# Mutating a minibinder against an ACT domain-containing protein

The target is an ACT domain-containing protein from Actinomycetes, or possibly one domain of it: MLLRIRVRLPDRPGSLGQVARTLGAAGADVVQMAVLERDNGRAMDDFTVVWPAGAATDRLAEGLGSVPGVEVVGIWPTVEPQGAFPDAAVIGQVAAVPEHGARILADAVPAILSADWAGLAELEGEGGAVLVHVSAGGVPGTGLPGLLPLRPRAFTAPDGTRYALCPLAKGSLALVVARTGAPPFHRTEVFRLEQLAGAADAVLYADRPLF

The starting binder has 94 residues: MSRSEYEDIFARSQRLLSELGKRSISEISRELREIAEELLESPVELARENGREILRLLRKVKTRRELAVAVALAVLMTSATNINLRVKLAEESD

Folding the sequences together gives this model.
Amino acid sequence: MLLRIRVRLPDRPGSLGQVARTLGAAGADVVQMAVLERDNGRAMDDFTVVWPAGAATDRLAEGLGSVPGVEVVGIWPTVEPQGAFPDAAVIGQVAAVPEHGARILADAVPAILSADWAGLAELEGEGGAVLVHVSAGGVPGTGLPGLLPLRPRAFTAPDGTRYALCPLAKGSLALVVARTGAPPFHRTEVFRLEQLAGAADAVLYADRPLF
Amino acid sequence: MSRSEYEDIFARSQRLLSELGKRSISEISRELREIAEELLESPVELARENGREILRLLRKVKTRRELAVAVALAVLMTSATNINLRVKLAEESD
């Protein structure tokens, strides 16, 4: 299975290599890495690793936690997105089937952001929202938290669910992403969601006059 | 190509995306071609591959939707996060 591992570590030579060696010694095979931030002598990085299905992650968390200056922010399951560059692949699919483009994007986002589900919501006049589409991992008719203001942002609901959202369809829809048992969406994850939504809108409305 | 040059290419791609409705196909295509040609000069193979893909897309552009795809993919491929990751992986591989 694939696990996504978020760590905070010292931003100095050798720190990343020590984390990678610790992952290897625990039996985790690193297949991807992402730098989320570098700030105030600290770094936050994500690793995607192959891990034995059904194996407990306690040894992995303990091994990483024993590395001086390293904090495990989260370990949660993920899946491999389709293709080598899934963001470009999904925009190509949106362009090929524009009448379903928003749904195509929402269906692809969970794999891209290591989330449980994504959906399209219409906003009601009193700040409520209704899912008009939900990806395979979600439940139709699921209650939504308040989505206003409709801007690219992340938040955690009172029940602990992590959300990210951004406008889609020139603000007529909210693209909502949800996960549990994972860290809050990082600002770089929200930025990626915003980039995907902006790219999809540019493609979907390319032939329409601005006025 | 330095880190600041990659960031400039990303910013220029984003500006083209925001201007799709305001400028002609030929104007945007010319600027996007300039971006792709700069990527081809990168010491990083993944950046050169991005440049080649952008040029391939531009050869096919006849409609605004096709232009929008080319510009949108340029933005996604030149994102600061994607460029940083690709540069790191290339350095570790070599």

The binder's fourth helix lies against a largely nonpolar target surface that includes Phe85, Ile91, Ala199 and Val203, with acidic Asp87 and Asp207 alongside. Helix 1 reaches the target's Phe191, Gln195 and Ala202, while helix 5 meets Val35 on a target strand. All structures and binding outcomes here are computed rather than measured.

## A80P

Binder Ala80, in helix 5, has no lasting target contact. Would A80P strengthen the grip?

Yes, it strengthens predicted binding and becomes the running best. Pro80 grazes target Phe191, and binder Ser79 gains a hydrogen bond to target Gln195. A side chain larger than alanine may help this segment settle against the target.

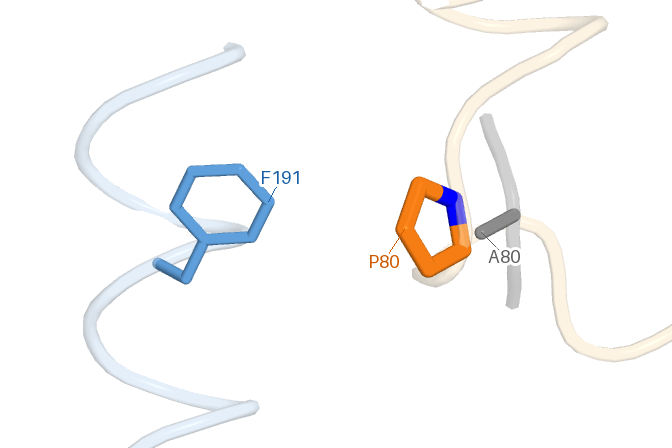
A80P near target Phe191, with the old side chain gray, the new one orange and target residues blue. Dashes in these pictures mark polar contacts in a single prediction; only those that persist from model to model count as bonds in the text.

## N50A and R86F

Binder Asn50, in helix 3, makes no stable contact, and Arg86, in helix 5, skims target Val35. Which binds more tightly, this mutant or the running best?

The mutant does, by prediction, and both mutations carry forward. Ala50 and neighboring Glu49 now rest against target Phe85, while binder Phe86 finds no steady partner. Alanine plausibly suits the target's aromatic ring better than a polar amide, though neither mutation is tested alone.

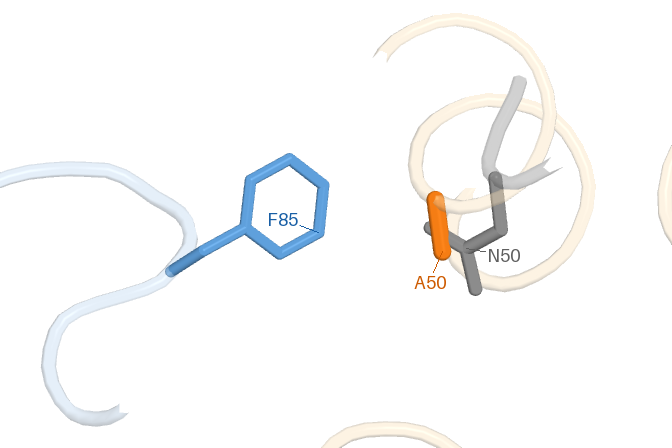
N50A beside target Phe85.

## L73S and E92D

Binder Leu73, in helix 4, touches target Phe85 and Ala88; Glu92, in helix 5, touches target Leu16. Would L73S with E92D hurt binding?

No, the pair is predicted to help, and it joins the running best. Ser73 only brushes target Ala88, but binder Val69, Ala72 and Leu76 gain contacts with target Val203, Ala199 and Ile91, respectively. Asp92 hydrogen-bonds to the backbone of target Gly14. Better seating of helix 4, the new bond, or both could explain the gain.

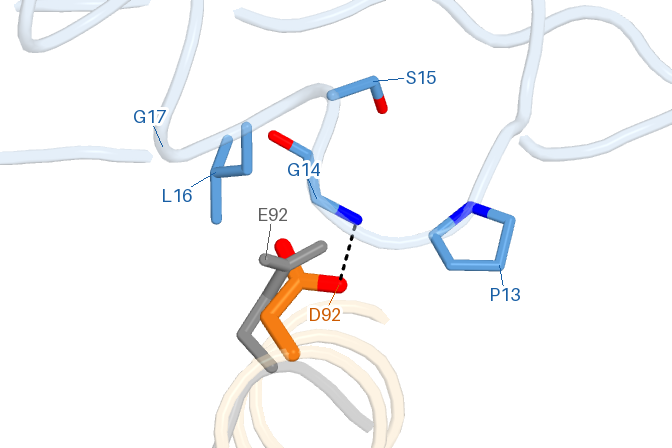
E92D beside the target stretch from Pro13 to Gly17.

## L76K

Binder Leu76, in helix 4, nestles among target Asp87, Ile91, Gln195, Leu196 and Ala199. Does L76K make a better binder?

No, a far worse one in the prediction, so leucine stays. Lys76 forms a salt bridge with Asp87 but lets go of Ile91 and Ala199, and binder Phe10 loses target Phe191. The ion pair probably cannot repay the cost of burying a charge and losing nonpolar packing.

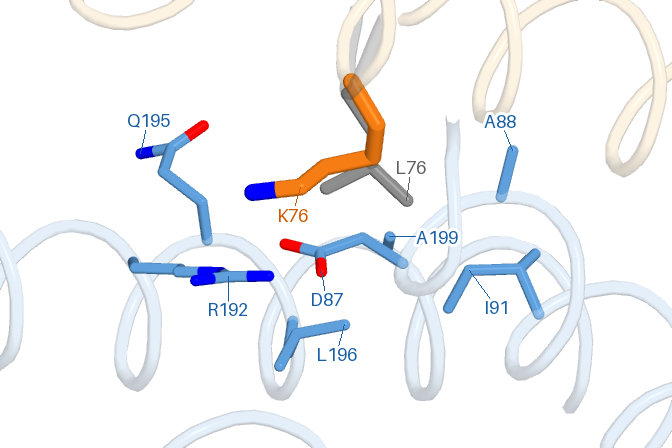
L76K among target Asp87, Ile91, Gln195, Leu196 and Ala199.

## R65V and K88S

Binder Arg65, in helix 4, pairs with target Asp207 and hydrogen-bonds to the backbone of Val203 and Leu204. Binder Lys88, in helix 5, pairs with target Asp11 and hydrogen-bonds to Ser15 and the Arg12 backbone. Would R65V with K88S tighten the grip?

No, predicted binding stays roughly where it was, and neither is kept. Val65 makes only glancing contacts, while Ser88 touches target Leu16 and hydrogen-bonds to Arg38. The lost polar bonds may be worth little in competition with water.

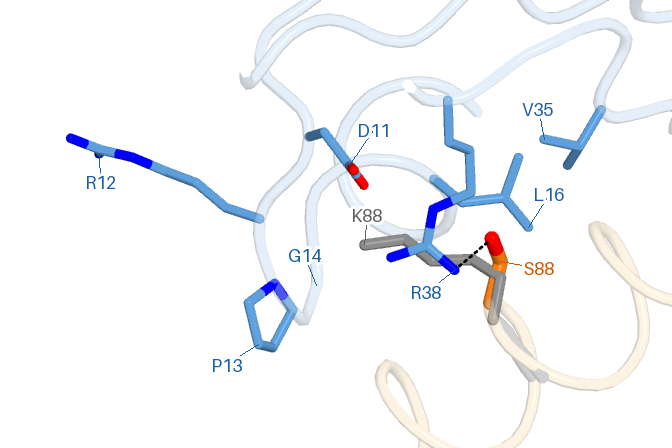
K88S near target Asp11, Arg12, Leu16 and Arg38.

## A72W and L76N

Binder Ala72 sits against target Ala199, one helical turn from Leu76 in its pocket. Which holds the target more tightly, this mutant or the running best?

The running best is predicted to, and it stands. Trp72 reaches target Asp87, Ile91 and Ala199, but Asn76 merely skims Asp87 and Ala88, and helix 1 loses contacts. Lost leucine packing, crowding by tryptophan, or both may be responsible.

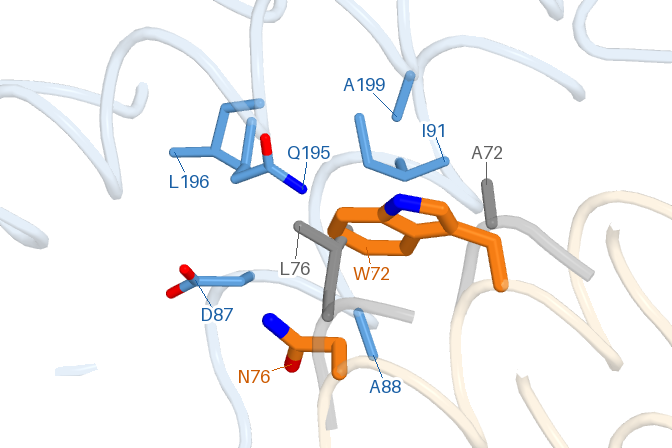
A72W and L76N among target Asp87, Ala88, Ile91 and Ala199.

## L85F and F86M

In helix 5, binder Leu85 touches target Met33, and binder Phe86 grazes target Phe85. Would L85F with F86M hurt binding?

No, no real effect is expected, and the running best is unchanged. The new phenylalanine spans target Leu16, Met33 and Val35, while Met86 remains peripheral. Binder Asn84 loses its hydrogen bond to the Val35 backbone, perhaps offsetting the added packing.

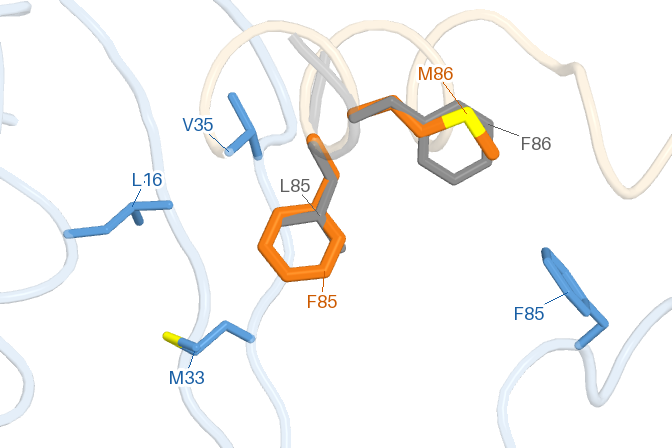
L85F and F86M with target Leu16, Met33, Val35 and Phe85.

## E49A and R64E

Binder Glu49, in helix 3, leans on target Phe85, and Arg64, in helix 4, on target Ala206. Do E49A and R64E improve the binder?

No, it is no different in the prediction, and both are dropped. Ala49 keeps a faint touch on Phe85, and Glu64 still meets Ala206. Neither contact seems to need a particular charge.

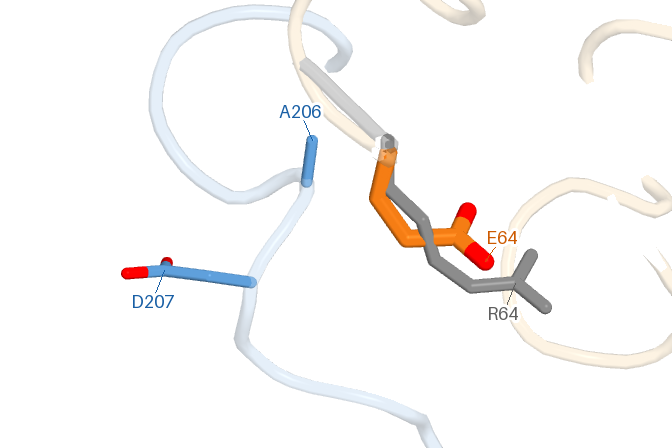
R64E beside target Ala206 and Asp207.

## E49K and M77V

Binder Glu49 shares target Phe85 with Met77 of helix 4, which also touches target Ala88. Would E49K with M77V strengthen the hold?

No, computed binding hardly moves, so the running best stays. Lys49 contacts target Ala84 and Phe85, while Val77 retains only Phe85. Keeping that ring covered may be enough.

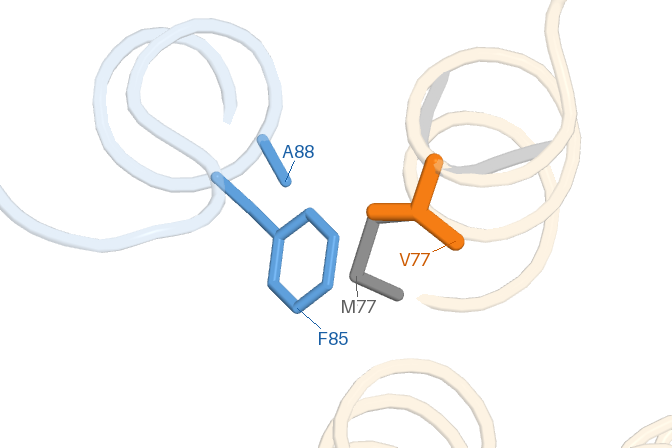
M77V beside target Phe85 and Ala88.

## K88R

Besides its polar bonds, binder Lys88 lies against target Leu16 and Val35, close to positively charged Arg38. Which binds more tightly, K88R or the running best?

Neither; they look equivalent as modelled, and lysine stays. Arg88 forms salt bridges with target Asp11 and Asp45 but remains near Arg38. The added pairing may just repay the cost of shedding water.

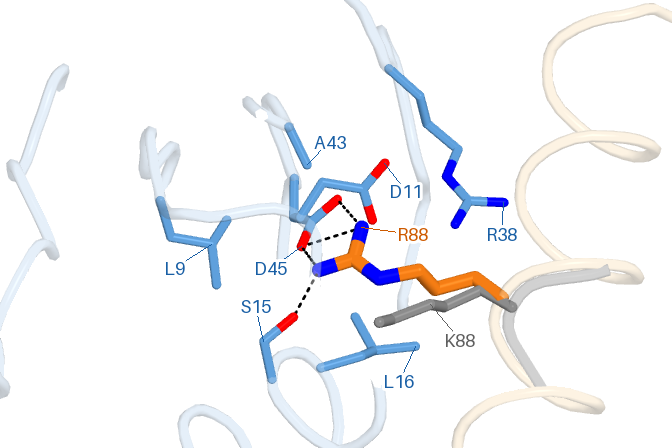
K88R among target Asp11, Ser15, Arg38 and Asp45.

## R64M and K88L

Binder Arg64 touches target Ala206, and Lys88 bonds to target Asp11, Arg12 and Ser15. Would the nonpolar replacements R64M and K88L hurt?

No, the prediction shows little effect, and neither carries forward. Met64 keeps Ala206, while Leu88 settles against target Leu16 and Met33. Hydrophobic packing may substitute for the polar bonds.

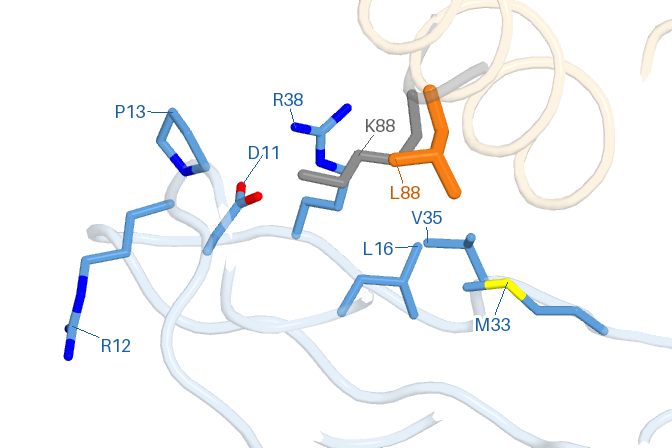
K88L near target Asp11, Leu16, Met33 and Val35.

## A72Y and L76G

Binder Ala72 and Leu76 both meet target Ala199, with the leucine also reaching Ile91 and Leu196. Does A72Y with L76G make a better binder?

No, it is predicted to be worse and is set aside. Tyr72 lies along target Gly198, Ala199 and Ala202, but Gly76 makes no lasting contact, and helix 1 again loses packing. Removing leucine is a likely cause, although tyrosine's bulk could contribute.

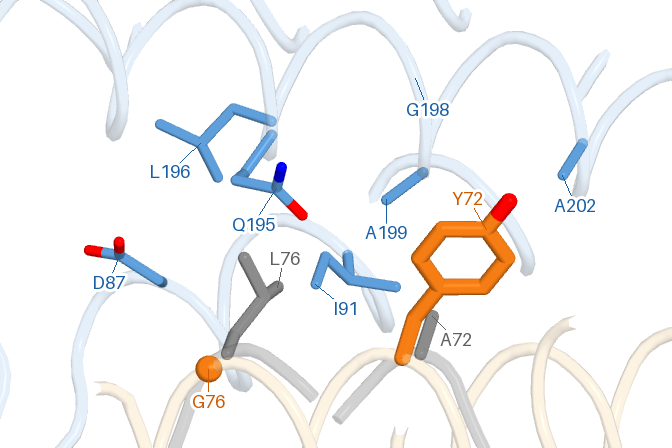
A72Y and L76G among target Ile91, Leu196, Gly198, Ala199 and Ala202.

## L85Y

Binder Leu85 rests on Met33 in a target strand. Would L85Y strengthen the grip?

No, predicted binding stays about level, and leucine remains. Tyr85 adds contact with target Leu16, as phenylalanine does, suggesting that extra aromatic surface here offers little.

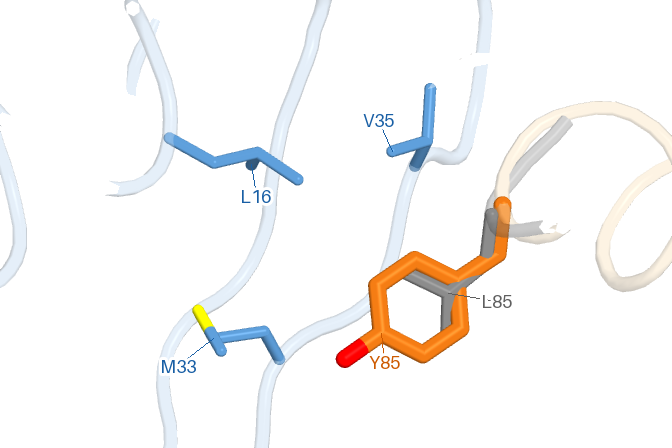
L85Y beside target Leu16, Met33 and Val35.

## P80Y

Binder Pro80 now sits against target Phe191. Which binds more tightly, P80Y or the running best?

Neither has a predicted edge, so proline stays. Tyr80 touches target Thr188 instead. Reaching this target helix may matter more than proline's rigidity.

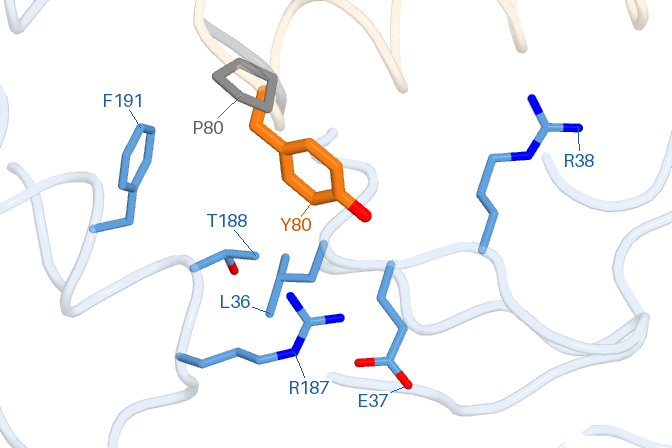
P80Y near target Thr188 and Phe191.

## R64W and D92V

Binder Arg64 meets target Ala206, and Asp92 hydrogen-bonds to the backbone of target Gly14. Would R64W with D92V weaken binding?

No, little change is expected, and the running best stands. Trp64 has no stable contact, Val92 brushes target Leu16, and binder Lys88 loses its hydrogen bonds to target Arg12 and Ser15. The contacts do not explain why these losses are tolerated.

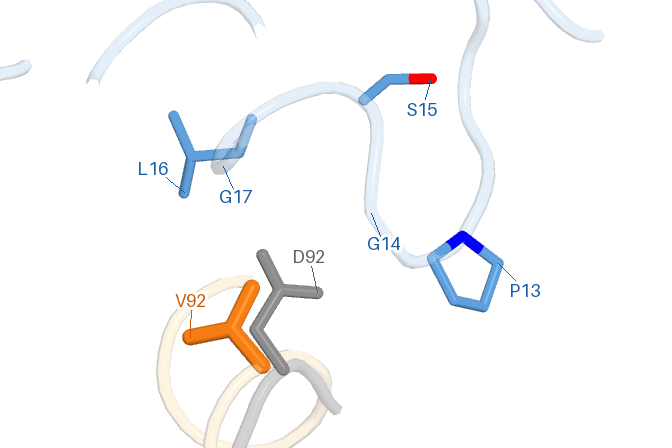
D92V beside target Gly14, Ser15 and Leu16.

## A50I and L89M

Binder Ala50 touches target Phe85, while Leu89, in helix 5, grazes target Leu16 and Met33. Do A50I and L89M improve the binder?

No, it is much the same by prediction, and neither is kept. Ile50 still meets Phe85, where binder Glu53 gains contact as Leu46 loses it. Met89 has no steady partner. Packing seems rearranged without being improved.

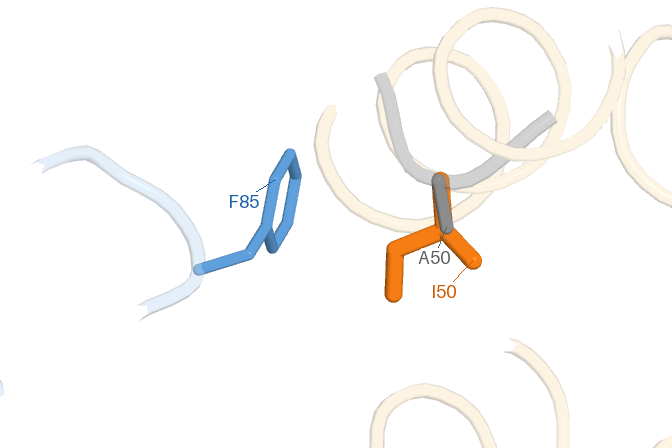
A50I beside target Phe85.

## F10E and D92P

Binder Phe10, in helix 1, lies against target Phe191, and Asp92 bonds to target Gly14. Would F10E with D92P strengthen the grip?

No, predicted binding is roughly unchanged, and both are dropped. Glu10 skims target Gln195, and Pro92 disengages. Binder Asp94 takes over the Gly14 backbone bond, which may compensate in part.

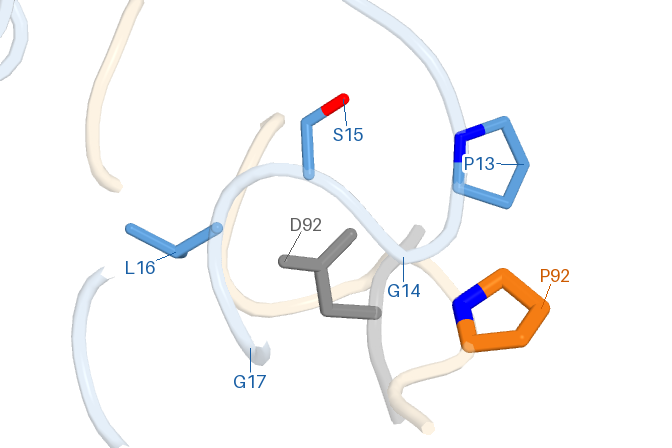
D92P beside target Pro13, Gly14 and Ser15.

## What this target wants from a binder

The overall best carries N50A, L73S, A80P, R86F and E92D, and is predicted to bind far better than the start: MSRSEYEDIFARSQRLLSELGKRSISEISRELREIAEELLESPVELAREAGREILRLLRKVKTRRELAVAVASAVLMTSPTNINLFVKLAEDSD

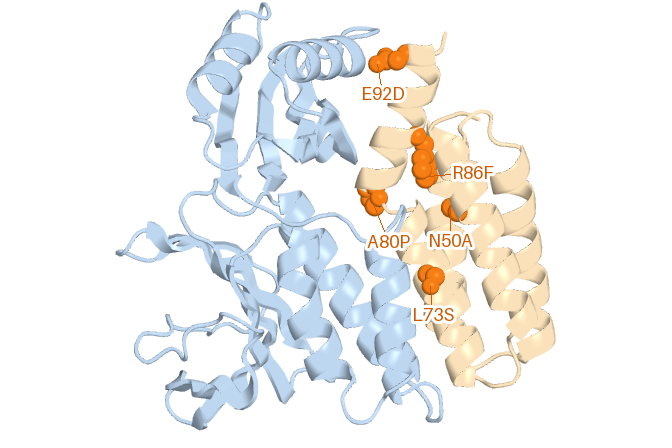
The final complex, with the target pale blue, the binder pale orange and side chains that differ from the start as orange spheres.

The predictions favor an interface built on helix 4, with leucine at binder position 76 against target Ile91, Leu196 and Ala199. Every mutant that replaces it fares worse. Small neighbors, Ala72 and Ser73, appear to suit this arrangement, though neither is tested alone.

Around that core, the predictions favor proline or tyrosine over alanine at binder position 80. They also lean toward a nonpolar residue at 50 against target Phe85, and perhaps an aspartate near the binder's end for the target's Gly14 backbone. Binder positions 49, 64, 65, 85, 88 and 92 tolerate quite different side chains, even where the existing bonds look impressive.

The changes to avoid are lysine at binder position 76, despite its salt bridge, and a bulky aromatic at 72 combined with a small or polar residue at 76.